Substitutions in a minibinder against a bacterial DUF3558 protein

The target was a bacterial DUF3558 domain-containing protein, possibly a single domain of it. Its site combined helix, strand and loop surfaces, with aromatic side chains among many charged ones.

Target: MPASIVVLVVTALFAASHPAERSAAAQPRRDYAKLDVCEAVPGEIIAHAVGGKLTAVRGTTDKSFSRCRYTVAMPGTDTPSGYVVWISPPDDFEDLKQSIEEPRATVTGLGDGAYIYRDKGDGRFKIYVLKKGDLTFEATADSPESARKVADAVAAHLWKTPIR

Starting binder, a helical protein of 89 residues: MTPEEELVDFLSNTNFTPENAEEALKKLVELVEKVGANAEEFEKEFRENVNGDIHKVAKELVEKFFKVDEEKSRMIFLGLARLLRAMQQ

Folding the sequences together gives this model.
């Protein structure tokens, strides 16, 4: 009888760390080594969101990261606008947020969490958006308004979420 | 593939765990040597700071040891943060 009681107590003490909690929460992960942002986020989505005409799409596609640069001709100027979208694992969201020295502001109504800041290195505005269990993306533009438009369009396209 | 691309590929595509972290660090040090950085000093500073603030340590290591563009710097920072996290467990 004493051995059975001891086993029950020991089992109860280990129940909080039982592996079943890990397996019950498992979700399929994206294969980030095969993700091509230029294909995942067609440049026409970007051009439509900012009100211009797509003129170039240039990506870096390799096993280690995926990023796409979009060049858009805007009405009323000869200077094209450049936009960047970067997709990475969802865990990157917090790591990147904590690495930012610049002031940042919360962006509401976008994914499961988002923030914007102005990068002192290039003077551009960058919005990071999290979808828990899926991905983090960055949208880069020359103004906070255009960065928001790009981020909204990317989120709507990737997650089929109505733009607010 | 350039030595910098090989470093970024390793850091981005390896699933670091407490069980593989020591072997992963040894591989990382080899790749630091290949990119032309001071691999001996890098390993020393990594190990001396392995229980420190993950994001501060990763950022300082990137800034001190790697002369790469901003995008590669970000990828290396993220990989170092993941490895540091695995080693602290």
């Amino acid at each position: 009888m004493p051995a059975s009681i001891v086993v029950l107590v020991v089992t109860a003490l280990f129940a909080a760390s039982h592996p079943a909690e890990r397996s019950a929460a498992a979700q399929p992960r994206r294969d980030y080594a095969k993700l091509d942002v230029c294909e995942a986020v067609p440049g026409e989505i970007i051009a439509h969101a900012v009100g211009g005409k797509l003129t170039a799409v240039r990506g870096t596609t390799d096993k280690s990261f995926s990023r796409c640069r979009y060049t858009v001709a805007m009405p009323g100027t000869d200077t094209p606008s450049g936009y960047v979208v970067w997709i990475s694992p969802p865990d990157d969201f917090e790591d990147l947020k904590q690495s930012i020295e610049e002031p940042r502001a919360t962006v509401t109504g976008l994914g499961d969490g988002a923030y914007i800041y102005r990068d002192k290195g290039d003077g551009r505005f960058k919005i990071y958006v999290l979808k828990k269990g899926d991905l983090t993306f960055e949208a880069t533009a020359d103004s906070p308004e255009s960065a928001r438009k790009v981020a909204d369009a990317v989120a709507a396209h990737l997650w089929k979420t109505p733009i607010r | 593939m350039t030595p910098e691309e090989e470093l970024v590929d390793f850091l981005s595509n390896t699933n670091f765990t407490p069980e593989n972290a020591e072997e992963a660090l040894k591989k990382l040090v080899e790749l630091v040597e290949k990119v032309g950085a001071n691999a001996e000093e890098f390993e020393k500073e990594f190990r001396e700071n392995v229980n420190g603030d993950i994001h501060k340590v990763a950022k300082e290591l990137v800034e001190k040891f790697f002369k790469v563009d901003e995008e590669k710097s970000r990828m290396i920072f993220l990989g170092l943060a993941r490895l540091l996290r695995a080693m602290q467990q």

All structures and outcomes here were computed, and none was tested experimentally. Substituted residues belong to the binder, and the partners named for them belong to the target.

1. The first mutant was p.Glu70Gln + p.Leu78His. Glu70 formed a salt bridge with Lys126 near the acidic Asp119 and Asp122, while Leu78 packed against Asp92 and Leu96. The pair seemed to diminish predicted affinity sharply. No reliable pose emerged, and neither substitution could be blamed alone.

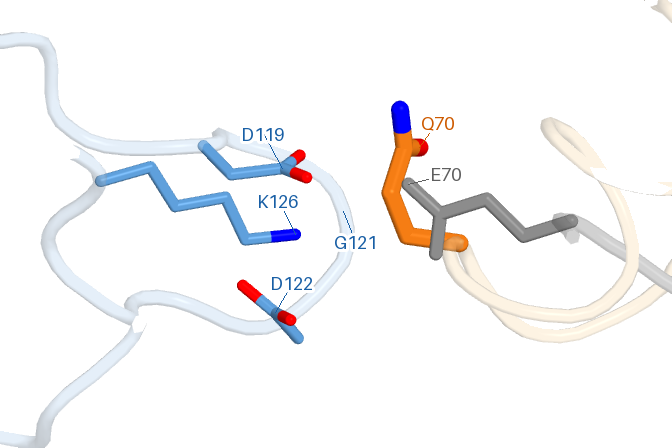
The p.Glu70Gln substitution near target Asp119, Asp122 and Lys126, with the old side chain gray, the new orange and target residues blue. The close-ups each come from a single predicted structure, whose polar contacts are dashed; the description keeps to bonds found in a majority of the models.

2. In p.Arg82Lys + p.Arg85Leu, the original arginines formed salt bridges with Asp92 and Asp95, respectively. Relative to the starting design, predicted binding deteriorated greatly. The binder could not be placed confidently, perhaps because leucine cannot pair with an acid and lysine has less reach than arginine.

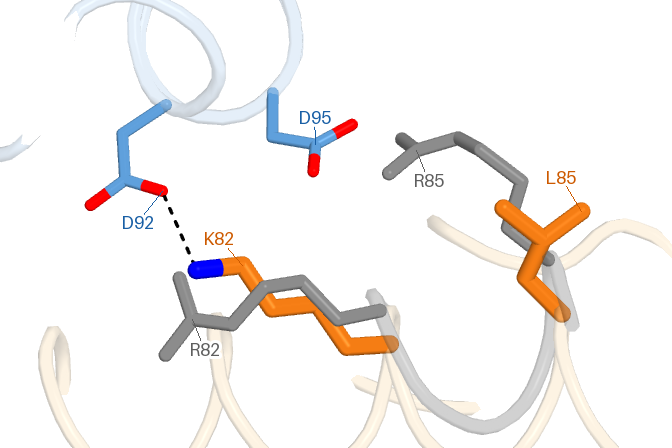
The p.Arg82Lys + p.Arg85Leu substitutions beside target Asp92 and Asp95.

3. Next came p.Glu71Gln + p.Leu78Gln. Glu71 lay against Trp86 and paired with Arg67, and Leu78 touched Asp92 and Leu96. For modelled binding, the combination was highly detrimental. The pose was uncertain, though a polar amide plausibly made a poor neighbor for Leu96.

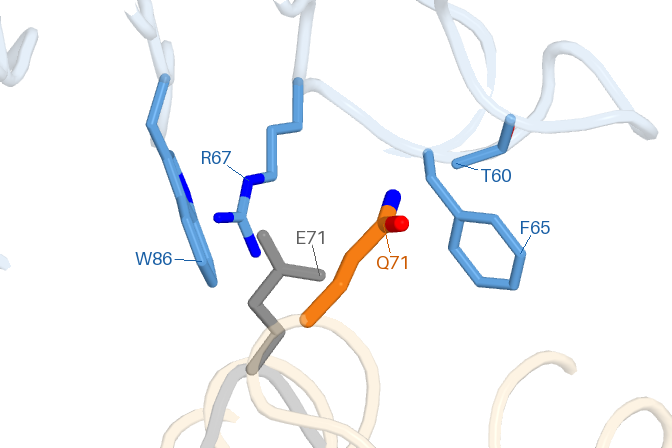
The p.Glu71Gln substitution near target Phe65, Arg67 and Trp86.

4. In p.Asp9Ser + p.Phe77Ser, Asp9 had only grazed Lys63 and Ser64, while Phe77 had rested on Asp95 and Ser99. These substitutions appeared to reduce predicted affinity severely. No dependable pose remained; losing the ring's broad packing surface was a possible cause.

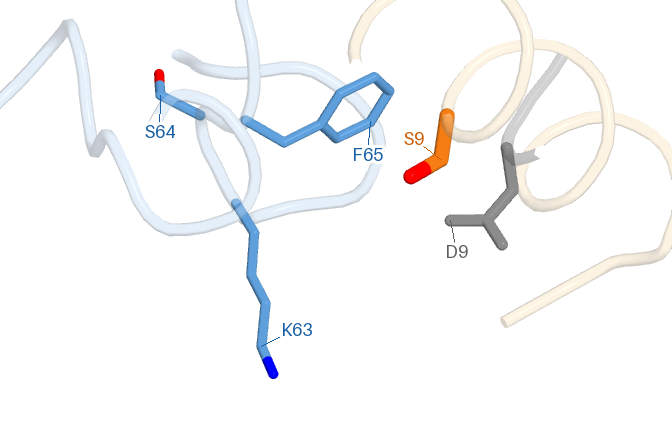
The p.Asp9Ser substitution near target Lys63, Ser64 and Phe65.

5. The substitution p.His55Glu replaced a histidine that hydrogen-bonded to Asp95 and packed against it and Gln98. Compared with the starting design, computed binding worsened drastically, leaving no trustworthy pose. Glutamate probably exchanged a hydrogen bond for repulsion from Asp95.

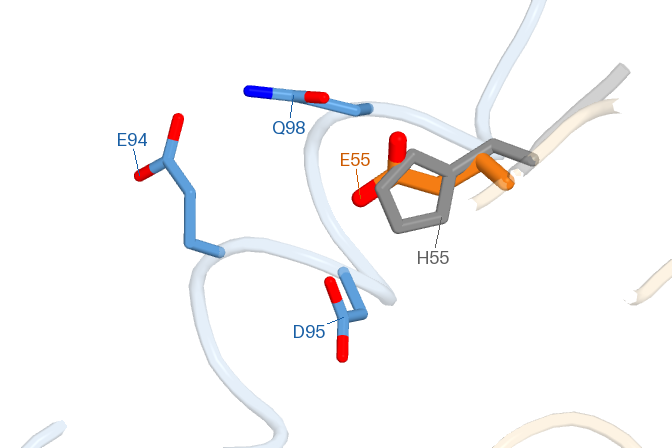
The p.His55Glu substitution near target Glu94, Asp95 and Gln98.

6. In p.Met75Tyr + p.Leu78Gln, Met75 had nestled against Phe65 and Trp86, and Leu78 against Asp92 and Leu96. As far as predicted binding went, this was very harmful. The placement was unresolved, and since p.Leu78Gln was present again, tyrosine's own effect remained unknown.

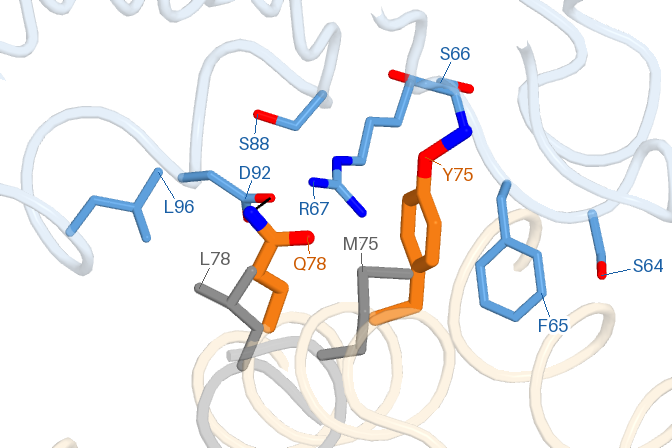
The p.Met75Tyr + p.Leu78Gln substitutions near target Phe65, Asp92 and Leu96.

7. The mutant p.Glu71Leu + p.Arg74His altered Glu71, the partner of Arg67, and Arg74, which packed on Trp86 and Leu96, hydrogen-bonded to Tyr128 and paired with Glu138. It seemed to weaken modelled affinity greatly, and no convincing pose was found. Histidine, shorter and mostly uncharged, probably could not sustain the arginine's network.

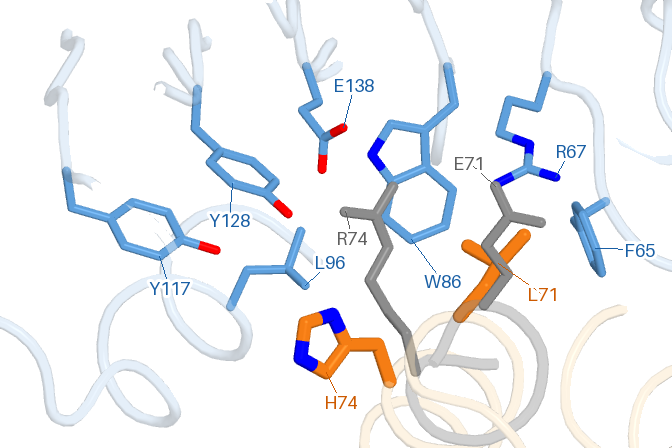
The p.Glu71Leu + p.Arg74His substitutions near target Arg67, Trp86, Tyr128 and Glu138.

8. In p.Asn15Ala + p.Glu71Met, the loop residue Asn15 had lacked a steady partner, while Glu71 had met Arg67 and Trp86. Predicted binding improved over the starting design, making this the best design so far. Ala15 touched Arg29, and Met71 packed on Phe65 and Trp86. Binder Asn13 gained a hydrogen bond to target Asp31, while binder Arg82 lost its bridge to Asp92. Flexible, nonpolar methionine may have suited the aromatic patch, but neither substitution was tested alone.

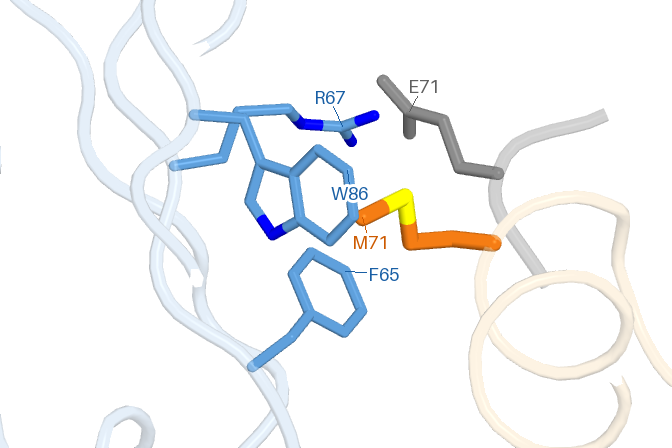
The p.Glu71Met substitution beside target Phe65, Arg67 and Trp86.

9. On that background came p.Phe77Tyr + p.Ala81Val. Phe77 rested on Ser99, and Ala81 brushed Asp95. For computed binding, the pair was highly beneficial and was carried forward. Tyr77 packed on Asp95 and Ser99 and hydrogen-bonded to the Asp95 backbone, while Val81 made only faint contact. The added hydroxyl offered a plausible explanation, although valine's share was not separated out.

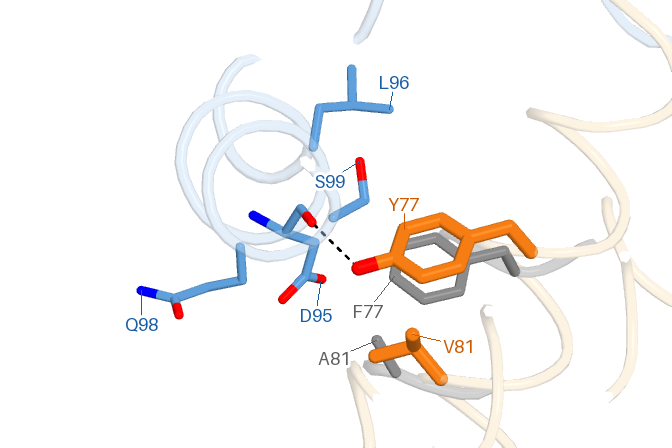
The p.Phe77Tyr + p.Ala81Val substitutions near target Asp95 and Ser99.

10. The substitution p.Val8Ile enlarged a first-helix residue that lightly touched Ser64. It appeared to lower predicted affinity and was dropped. Ile8 only skimmed Asp62 and Ser64, and the pose shifted, suggesting that the extra bulk displaced the binder without adding useful packing.

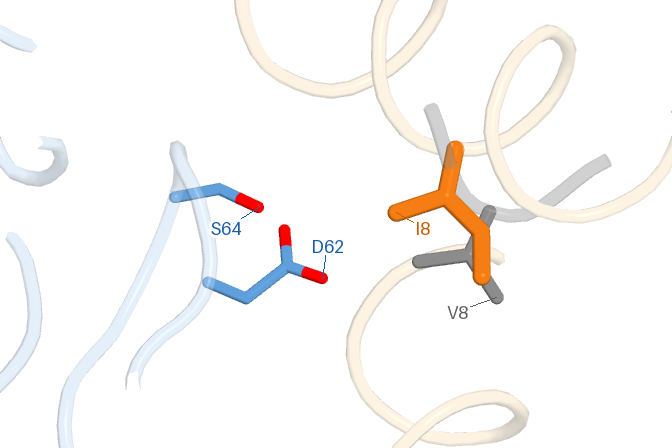
The p.Val8Ile substitution near target Asp62 and Ser64.

11. With p.Asp9Ala, the residue replaced had just reached Ser64. Relative to the best design so far, modelled binding improved, and the substitution was kept. Ala9 was equally peripheral, but nearby binder residues gained contacts: Met1 with Lys63, Glu5 with Asp62, and the Ser12 backbone with Arg29. Alanine favors helices and may have helped this one settle.

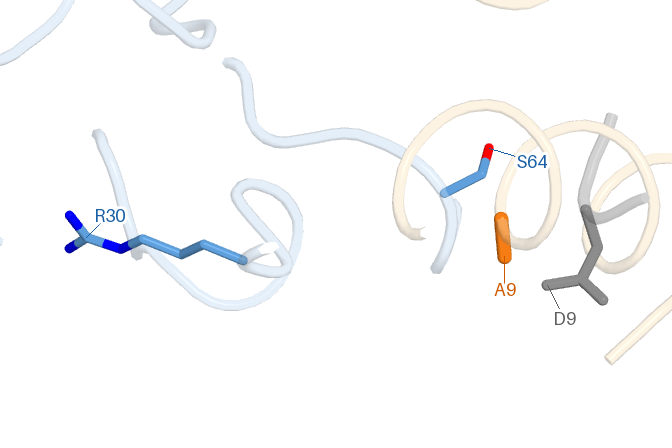
The p.Asp9Ala substitution near target Arg30 and Ser64.

12. In p.Ser12Leu, the original serine hydrogen-bonded through its backbone to Arg29. For predicted binding, the substitution was strongly detrimental. Leu12 kept that bond and added packing on Tyr32, Phe65 and Pro89, so the contacts did not explain the loss.

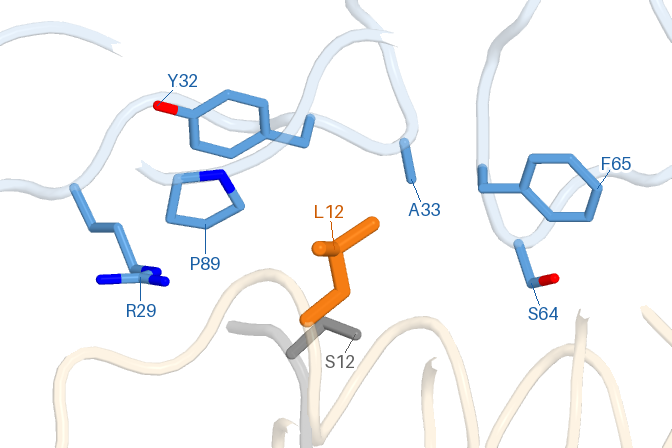
The p.Ser12Leu substitution among target Arg29, Tyr32, Phe65 and Pro89.

13. In p.Glu5Arg + p.Arg74Val, Glu5 had lain against Ser64 and the like-charged Asp62, while Arg74 had engaged Trp86, Leu96, Tyr128 and Glu138. The pair seemed to diminish computed affinity greatly. Arg5 merely brushed Thr61 and Ser64, and Val74 retained only Trp86. Losing Arg74's polar bonds probably mattered, though Arg5 may have contributed.

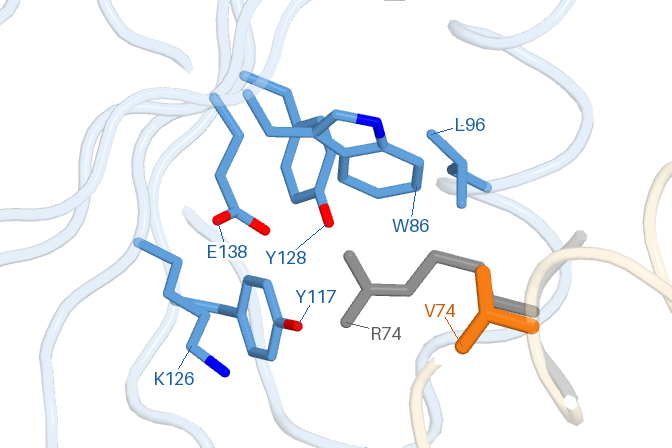
The p.Arg74Val substitution near target Trp86, Leu96, Tyr128 and Glu138.

14. The substitution p.Leu78Glu changed a leucine seated against Asp92, Asp95 and Leu96. Against the best design so far, predicted binding deteriorated steeply, with no credible pose. Losing nonpolar packing could account for this and the earlier histidine and glutamine results, and the aspartates would also be expected to repel glutamate.

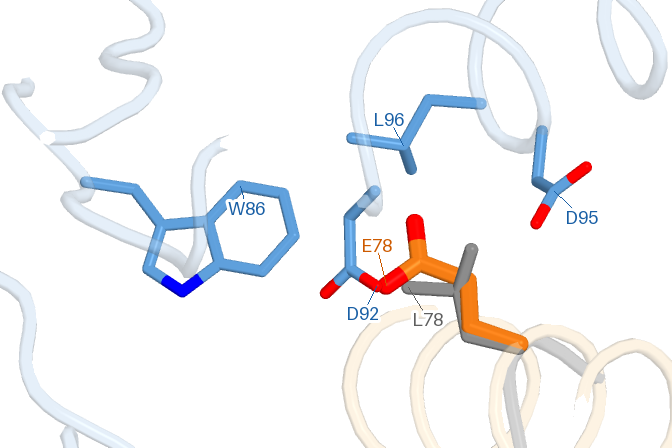
The p.Leu78Glu substitution, overlaid on the earlier design's pose, near target Asp92, Asp95 and Leu96.

15. The mutant p.Lys59Glu + p.Glu70Arg reversed two charges. Lys59 had paired with Glu101, and Glu70 had sat near the like-charged Asp119. For modelled binding, the swap was detrimental. Arg70 formed a salt bridge with Asp119, but Glu59 now faced Glu101, a repulsion that may have outweighed the gain.

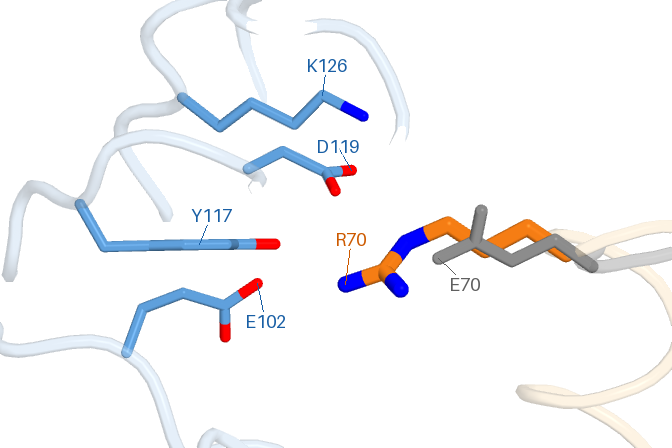
The p.Glu70Arg substitution near target Tyr117, Asp119 and Lys126.

16. In p.Arg74Glu, the original arginine packed on Trp86 and Leu96 and bonded to Tyr128 and Glu138, despite the nearby positive Lys126. The substitution appeared to cut predicted affinity sharply. Glu74 still touched Trp86 but lost the polar bonds and confronted Glu138. As with histidine and valine, the likely deficit was a long, positive side chain.

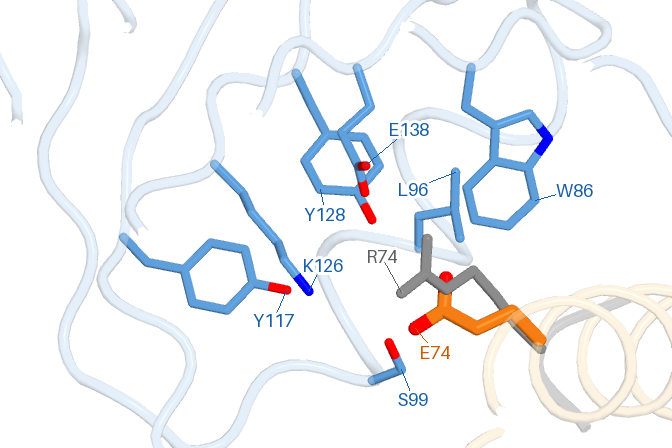
The p.Arg74Glu substitution near target Trp86, Lys126, Tyr128 and Glu138.

The best design overall was mutant 11, carrying p.Asp9Ala + p.Asn15Ala + p.Glu71Met + p.Phe77Tyr + p.Ala81Val. It was predicted to bind far better than the starting design, with a confidently modelled interface.

Final binder: MTPEEELVAFLSNTAFTPENAEEALKKLVELVEKVGANAEEFEKEFRENVNGDIHKVAKELVEKFFKVDEMKSRMIYLGLVRLLRAMQQ

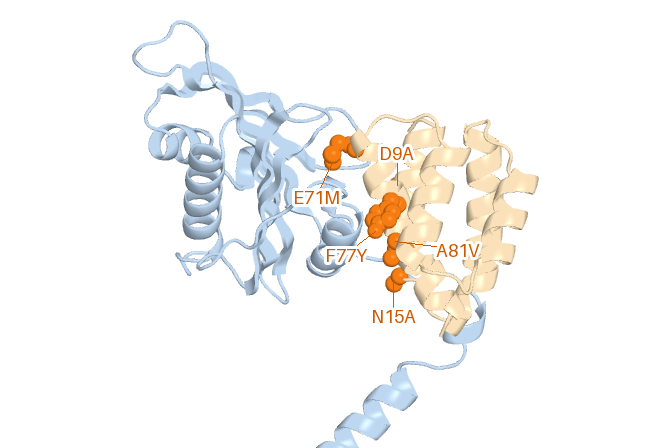
The final complex, with the target pale blue, the binder pale orange and side chains differing from the start as orange spheres.

The predictions favored an interface carried mainly by the binder's fifth helix, with arginine at 74 reaching target Tyr128 and Glu138, and nonpolar leucine at 78 against target Leu96. Binder His55 supplied a hydrogen bond to target Asp95. Evidence from paired substitutions also supported methionines at 71 and 75 on the target's aromatic patch, tyrosine at 77 bonding to the Asp95 backbone, and positive Lys59 and Arg85 facing target Glu101 and Asp95. On the binder's first helix, the predictions preferred modest side chains: valine at 8, alanine at 9 and serine at 12. They disfavored added bulk at 8 or 12, polar residues at 78, and acids at 55, 74 or 78, where the target already presented negative charge.